# Substitutions in an antibody Fv modelled against *Ottowia* cytochrome c

The starting design was an antibody Fv that sat mainly on loops of cytochrome c from *Ottowia* sp.

Target: MSARRIRVAHGALWLAAATACAGALAQEPDFAAPGKKLFVEGVPGQVNCALCHVLEHAGSQGPVGPNLNELGPDEERVRKAVRNGIGPMPAFSWLSDDQVTLLARYVAWASKPR

Starting design: VH: DVQLQESGPSLVKPSQTLSLTCSVTGDSIESGVWSWIRKFPGNRLEYMGFVLLNNITDYNPSLKSRISITRDTSKNQYYLDLNSVTTEDTATYYCANGNFDYWGQGTLVTVSA VL: DIVLTQSPATLSVTPGNSVSLSCRASQSVYSSVHWYQQKSHESPRLLIKYASKLESGIPSRFSGSGSGTDFTLSINSVETEDFGMYFCQQSHDQPHTFGGGTKLEIK

In silico complex, binder last:
Amino acid sequence: MSARRIRVAHGALWLAAATACAGALAQEPDFAAPGKKLFVEGVPGQVNCALCHVLEHAGSQGPVGPNLNELGPDEERVRKAVRNGIGPMPAFSWLSDDQVTLLARYVAWASKPR
Amino acid sequence: DVQLQESGPSLVKPSQTLSLTCSVTGDSIESGVWSWIRKFPGNRLEYMGFVLLNNITDYNPSLKSRISITRDTSKNQYYLDLNSVTTEDTATYYCANGNFDYWGQGTLVTVSA
Amino acid sequence: DIVLTQSPATLSVTPGNSVSLSCRASQSVYSSVHWYQQKSHESPRLLIKYASKLESGIPSRFSGSGSGTDFTLSINSVETEDFGMYFCQQSHDQPHTFGGGTKLEIK
């Protein structure tokens, strides 16, 4: 009749849980790396997003367009701005539909608070 | 090191066009944002506008009908044209890059009959 | 246009003392405020970008703080080379605008 020692086992489980949580923070969606590359580098001979915009994940500090972390645009707003332009921002007519979608997903994701 | 240098006339008559050149050395103007700012007597600074790749421009609305900013990448220069000047356009004119961490020395332009 | 109001217009200080310069925006500019120094017969020099980021080569006695509408440039232990004009500038909205300046002068 020694059933009263069960509570000691709870201490060991705390160490295992802490280890598991650390691994989950490293994952980014699969569009993040190619989206960042397109955002920062653009297409040769053409304007890129980083020239004008702040986006912290991209490491950009472009001073003449809106800070995208402050604006927090959704995918549709980004897609519309990239396709059609807005004010001094030109239409990015040289980008394919897949590139526009990549930028829209990346910017909408990267501009959000953590 | 990037350097910017303004050049052009120091005296312009009212109703004429003020034309200035910014010569850039130490970097290509082919990429980047390139700006004009002016400082009036009494220390008031005014952002005038910028030009960048593909001749994308944006101008201070107070100047929009009178201002043009252009560039020539083969000379590594960009330009300010301000039409129909008055004595109120008397100022020191600066060229600067887009985040204003590089400035030219400035050139005083006096508008006087 | 976003109006930036700097105060005081003139600040007299004995070298070695610390000072703070104020910049207030007519609407939120988040952290998109930058600070410049302009000494007599020189072009403006960037000191602080994005409210609090010290520009490379600027002495650590300079610091910036604030967000939204209220911003402060602080100079700890003012040195004789610090006298001159100080301007804030916002890059949140076009057109970019500057404050009217604060003159820092020897007491």
């Amino acid at each position: 009749m020694s059933a009263r020692r069960i509570r000691v086992a709870h201490g060991a489980l705390w160490l295992a849980a802490a280890t598991a949580c650390a691994g989950a923070l490293a994952q980014e969606p699969d569009f993040a790396a190619p989206g960042k590359k397109l955002f920062v580098e653009g297409v040769p001979g053409q304007v890129n997003c980083a020239l004008c915009h702040v986006l912290e994940h991209a490491g950009s500090q472009g001073p003449v367009g809106p800070n995208l972390n402050e604006l927090g645009p959704d995918e549709e707003r980004v897609r519309k701005a990239v396709r059609n332009g807005i004010g001094p921002m030109p239409a990015f007519s040289w980008l394919s539909d897949d590139q526009v979608t990549l930028l829209a997903r990346y910017v909408a994701w990267a501009s959000k608070p953590r | 090191d990037v350097q910017l240098q303004e050049s052009g006339p120091s005296l312009v008559k009212p109703s004429q066009t003020l034309s200035l050149t910014c010569s850039v050395t130490g970097d290509s103007i082919e990429s980047g944002v390139w700006s004009w700012i002016r400082k009036f007597p009494g220390n008031r600074l005014e952002y005038m506008g910028f030009v960048l790749l593909n001749n994308i421009t944006d101008y201070n609305p107070s100047l929009k009908s009178r201002i043009s900013i252009t560039r020539d990448t083969s000379k590594n220069q960009y330009y300010l044209d301000l039409n129909s000047v008055t004595t109120e356009d008397t100022a020191t004119y600066y060229c600067a890059n887009g985040n204003f961490d590089y400035w030219g020395q400035g050139t005083l332009v006096t508008v006087s009959a | 246009d976003i109006v930036l109001t700097q105060s005081p217009a003139t600040l007299s200080v004995t070298p070695g003392n610390s000072v703070s310069l104020s910049c207030r925006a007519s609407q939120s500019v988040y952290s998109s405020v930058h600070w410049y120094q302009q000494k007599s017969h020189e072009s403006p020099r960037l000191l602080i970008k994005y409210a609090s980021k010290l520009e490379s080569g600027i002495p650590s006695r300079f610091s910036g703080s604030g967000s939204g509408t209220d911003f402060t440039l602080s100079i700890n232990s003012v040195e004789t080379e610090d006298f001159g004009m100080y301007f804030c500038q916002q890059s949140h909205d076009q057109p970019h605008t500057f404050g009217g300046g604060t003159k820092l002068e020897i007491k």

Binder residues are prefixed H: (heavy) or L: (light) and numbered sequentially along each chain; target residues have no prefix. The heavy chain covered a largely nonpolar surface including Val47, Leu51, Pro63, Val64, Pro88 and Pro90, while the light chain hydrogen-bonded to Glu70 and the backbone of Pro63 and Val64.

All structures were computer models, and binding effects were predicted from them, not measured. Each variant was built on the best design so far, and only improvements were carried forward.

## 1. H:p.Asn54Ser/H:p.Ile56Lys

H:Asn54 had hydrogen-bonded to Gln46, and H:Ile56 lay against Val47 and Pro90. The pair was predicted to weaken binding. Serine made no stable contact and lysine kept only Pro90, so either loss could have contributed.

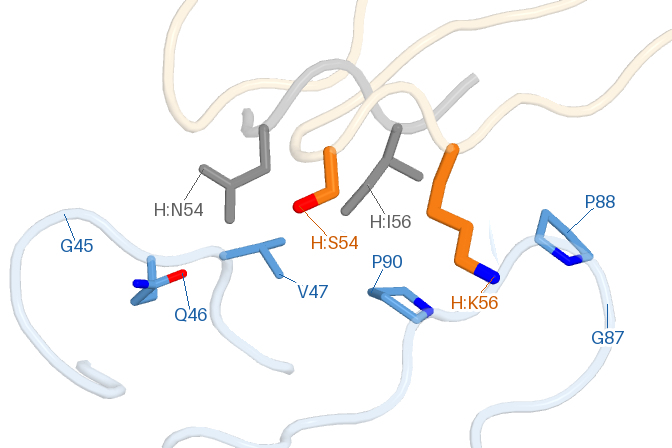
H:p.Asn54Ser/H:p.Ile56Lys near Gln46, Val47 and Pro90, with old side chains gray, new ones orange and target residues blue. These views use one predicted model apiece and draw its polar contacts as dashes; some don't hold up in repeat predictions, and the text doesn't count them.

## 2. L:p.Val33Leu

L:Val33, in CDR-L1, had no lasting target contact. With leucine present, the modelled grip held about steady. Leucine also stayed off the target, probably explaining the tolerance.

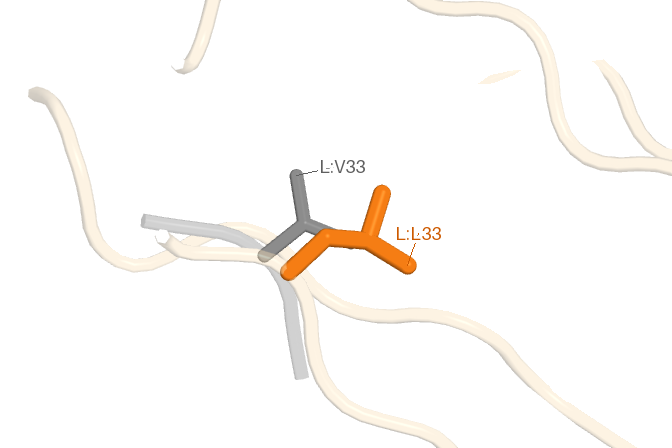
L:p.Val33Leu, with no target residue close enough to draw.

## 3. H:p.Val33Leu/H:p.Leu53Phe

H:Val33 had rested on Leu51 and Val64, and H:Leu53 on Gln46 and Val47. The variant was computed to bind far worse than the best design so far. It could not be placed reliably on the target; added bulk may have crowded the interface.

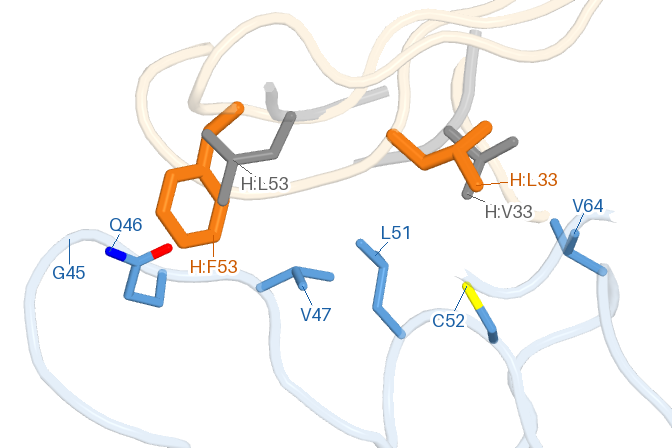
H:p.Val33Leu/H:p.Leu53Phe near Gln46, Val47, Leu51 and Val64.

## 4. H:p.Leu53Met/L:p.Ser91Arg

H:Leu53 had contacted Gln46 and Val47, while L:Ser91 grazed Pro63. The substitutions were predicted to strengthen binding, and both were kept. Methionine additionally reached Gly45 and Leu51, H:Val33 gained Pro63, and arginine still only grazed that proline. Flexible, unbranched methionine plausibly fitted the loop better, although neither substitution was tested alone.

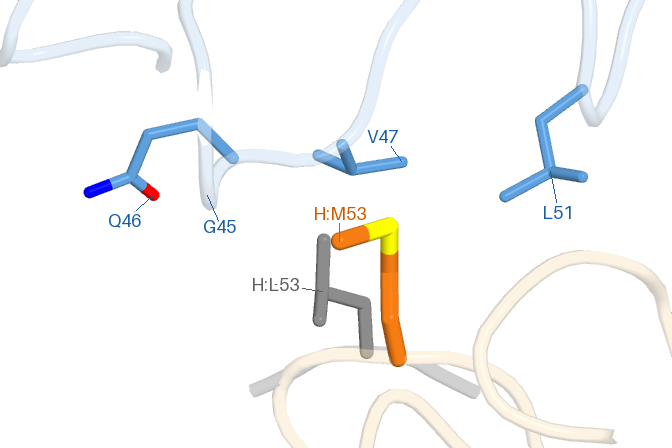
H:p.Leu53Met beside Gly45, Gln46, Val47 and Leu51.

## 5. H:p.Leu52Phe/L:p.His96Val

H:Leu52 had leaned on Leu51, and L:His96 on Val64. With both replaced, the predicted hold loosened sharply. No dependable binding arrangement emerged, leaving crowding by phenylalanine or loss of histidine's contact as conjectures.

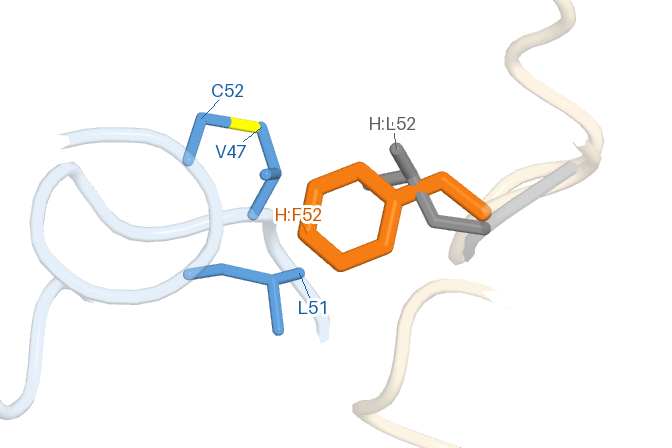
H:p.Leu52Phe, superimposed on the earlier design's pose, near Val47, Leu51 and Cys52.

## 6. H:p.Asn99His

H:Asn99, in CDR-H3, had sat against Pro63. The variant was a better predicted binder and became the best design so far. Histidine kept Pro63 and added Gln61, suggesting that its polar ring covered more of this loop.

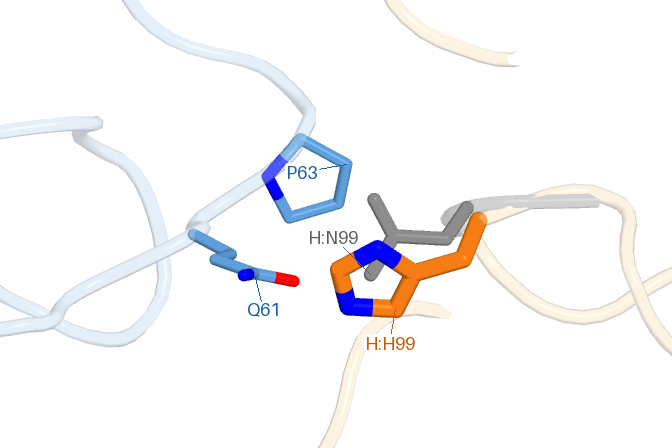
H:p.Asn99His beside Gln61 and Pro63.

## 7. H:p.Asn54Trp/H:p.Asp58Met

H:Asn54 had hydrogen-bonded to Gln46, and H:Asp58 contacted Pro88. The pair was expected to weaken binding greatly. Tryptophan lay against Gly45 and Gln46 without that bond, while methionine retained Pro88. Glu70 exchanged its hydrogen bond with L:His92 for a backbone bond involving L:Ser31. As in variant 1, losing the asparagine amide was a plausible but unisolated cause.

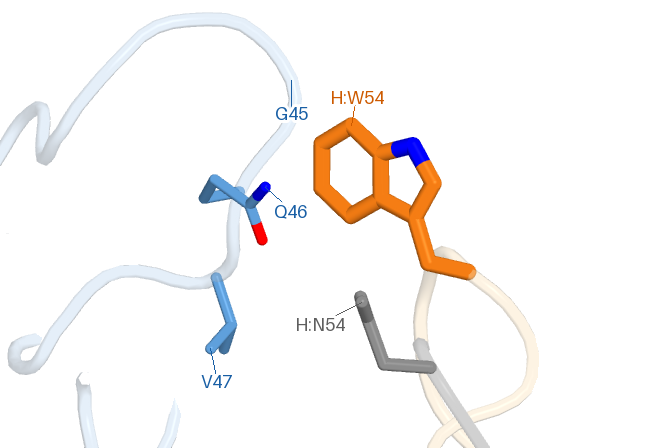
H:p.Asn54Trp beside Gly45, Gln46 and Val47.

## 8. H:p.Ser31Arg

H:Ser31, in CDR-H1, had made no consistent contact. With arginine there, the computed hold stayed much the same. The longer side chain brushed Gln46, Asn48 and Leu51, apparently too lightly to matter.

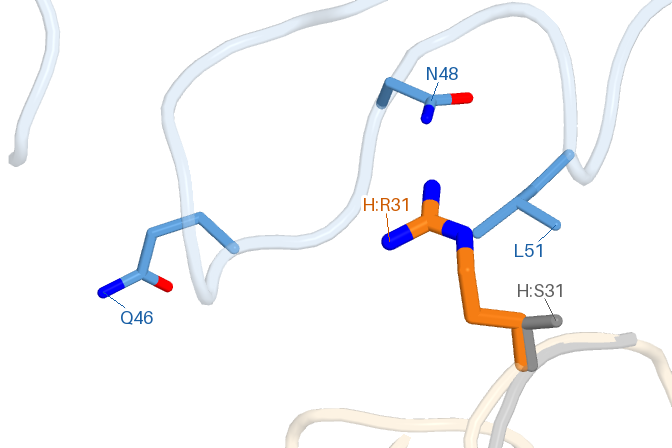
H:p.Ser31Arg near Gln46, Asn48 and Leu51.

## 9. L:p.Glu55Ala/L:p.Gln94Leu

L:Glu55 had lacked stable contacts, whereas L:Gln94 hydrogen-bonded to the Val64 backbone. Predicted binding roughly matched the best design so far. Alanine stayed clear, and leucine skimmed Val64 and Pro88. The Val64 and L:His92–Glu70 hydrogen bonds disappeared, as did H:Leu52's packing against Leu51; the contacts did not explain why this was tolerated.

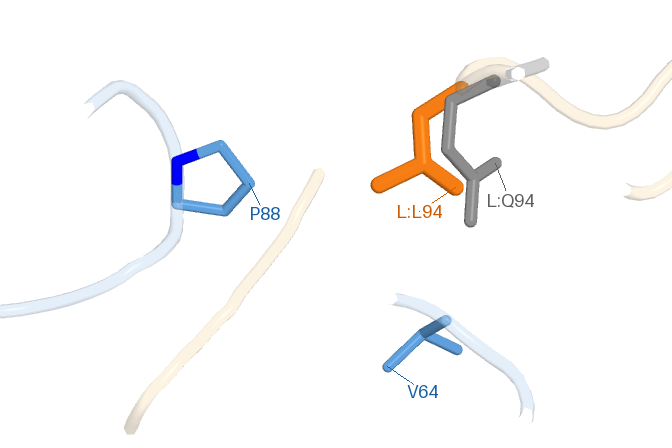
L:p.Gln94Leu near Val64 and Pro88.

## 10. H:p.Phe50Met

H:Phe50, in CDR-H2, had pressed against Val64. The substitution was predicted to weaken binding. Methionine only brushed Pro63 and Val64, and H:Asp58 lost Pro88. The ring probably supplied packing that gains elsewhere, including a hydrogen bond from H:His99 to the Gln61 backbone, could not replace.

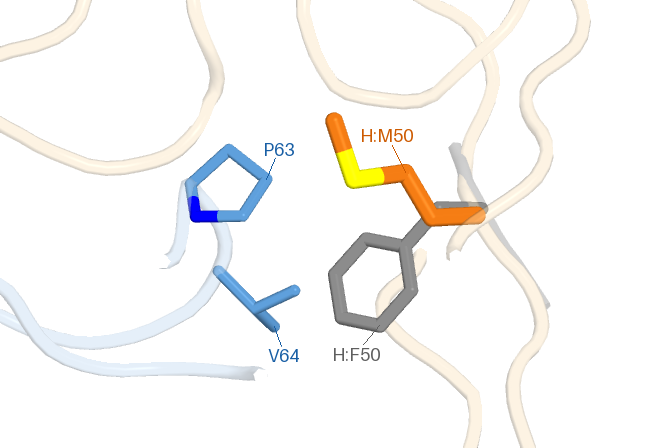
H:p.Phe50Met near Pro63 and Val64.

## 11. H:p.Phe50Trp

The same phenylalanine on Val64 was exchanged for a larger aromatic residue. With tryptophan present, the modelled grip was essentially maintained. It covered Val64 and Pro88, although the H:Met53–Leu51 contact and L:His92–Glu70 bond were lost. Together with variant 10, this suggested a preference for a ring here.

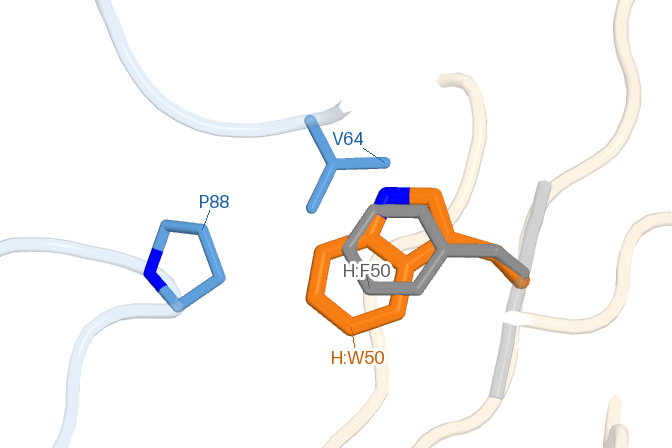
H:p.Phe50Trp beside Val64 and Pro88.

## 12. L:p.Lys53Arg

L:Lys53, in CDR-L2, had no persistent target partner. The variant was modelled as about equal to the best design so far. Arginine preserved the charge and likewise found no partner, presumably leaving the interface undisturbed.

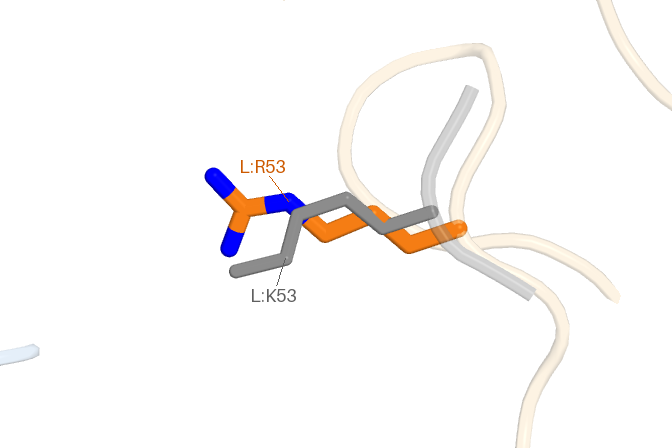
L:p.Lys53Arg, with no target residue within drawing range.

## 13. H:p.Ser31Arg/L:p.Gln94Leu

H:Ser31 had been unengaged, and L:Gln94 bonded to the Val64 backbone. The combination was expected to leave binding about unchanged. Arginine skimmed Val40, Asn48 and Leu51, and leucine grazed Val64 and Pro88. New packing of H:Leu52 against Cys52 may have helped offset the lost Val64 and L:His92–Glu70 bonds.

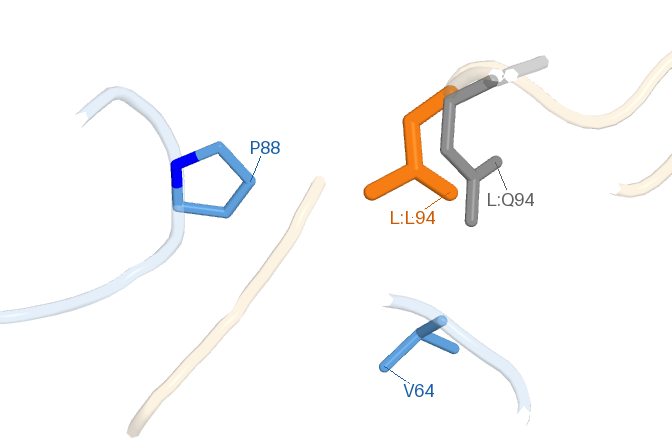
L:p.Gln94Leu with Val64 and Pro88.

## 14. L:p.Gln94Leu

Here the CDR-L3 glutamine bonded to the Val64 backbone was replaced alone. With leucine in place, the predicted hold scarcely changed. Leucine again lightly touched Val64 and Pro88, and L:His92 again lost its Glu70 bond, suggesting that neither hydrogen bond was essential.

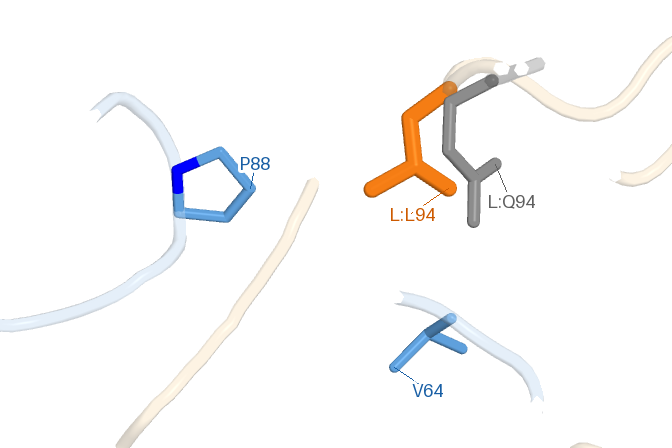
L:p.Gln94Leu alongside Val64 and Pro88.

## 15. H:p.Ser31Arg/H:p.Thr57Tyr

H:Ser31 had lacked a stable contact, and H:Thr57, in CDR-H2, grazed Pro88. The variant was predicted to bind better than the best design so far, and both substitutions were kept. Arginine brushed Glu41, Gln46, Asn48 and Leu51, while tyrosine still only grazed Pro88. H:Leu52 gained packing against Cys52, and H:Asn54 against Val47. Because arginine alone had been neutral, tyrosine probably contributed, by itself or with arginine, perhaps by adjusting CDR-H2.

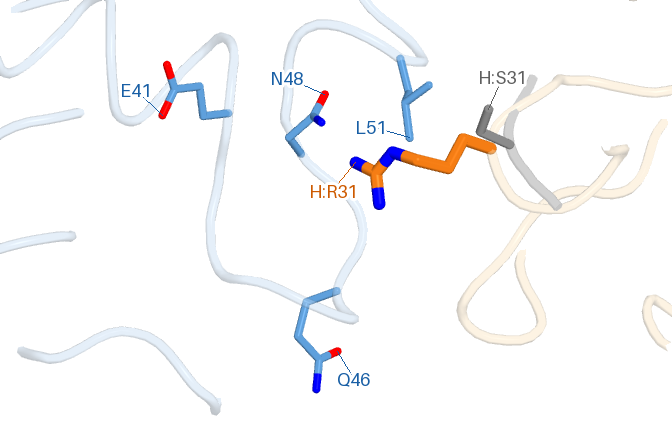
H:p.Ser31Arg near Glu41, Gln46, Asn48 and Leu51.

## The final design and the target's preferences

Variant 15 was the best overall, carrying H:p.Ser31Arg/H:p.Leu53Met/H:p.Thr57Tyr/H:p.Asn99His/L:p.Ser91Arg. Its interface was modelled confidently, and it was predicted to bind far better than the starting design.

Final design: VH: DVQLQESGPSLVKPSQTLSLTCSVTGDSIERGVWSWIRKFPGNRLEYMGFVLMNNIYDYNPSLKSRISITRDTSKNQYYLDLNSVTTEDTATYYCANGHFDYWGQGTLVTVSA VL: DIVLTQSPATLSVTPGNSVSLSCRASQSVYSSVHWYQQKSHESPRLLIKYASKLESGIPSRFSGSGSGTDFTLSINSVETEDFGMYFCQQRHDQPHTFGGGTKLEIK

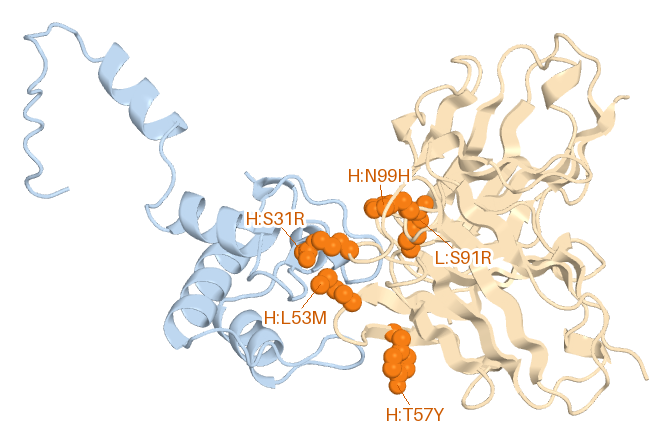
The final complex, with the target pale blue, the binder pale orange and side chains differing from the start as orange spheres.

The predictions favored a closely fitted, nonpolar heavy-chain surface: an aromatic ring at H:50 on Val64, H:Val33 on Pro63 and Val64, and H:Leu52, H:Met53 and H:Ile56 across Val47, Leu51 and Pro90. Around it, they favored H:Asn54 hydrogen-bonding to Gln46 and H:His99 against Gln61 and Pro63, with L:His96 retained at the Pro63 backbone. H:Arg31 and H:Tyr57 were favored together despite their light contacts, whereas L:Gln94 and the L:His92–Glu70 bond appeared dispensable.

The predictions argued against methionine at H:50 and, on the evidence of paired substitutions only, against replacing H:Asn54, putting lysine at H:56, shrinking L:His96, enlarging H:Val33, or placing phenylalanine at H:52 or H:53.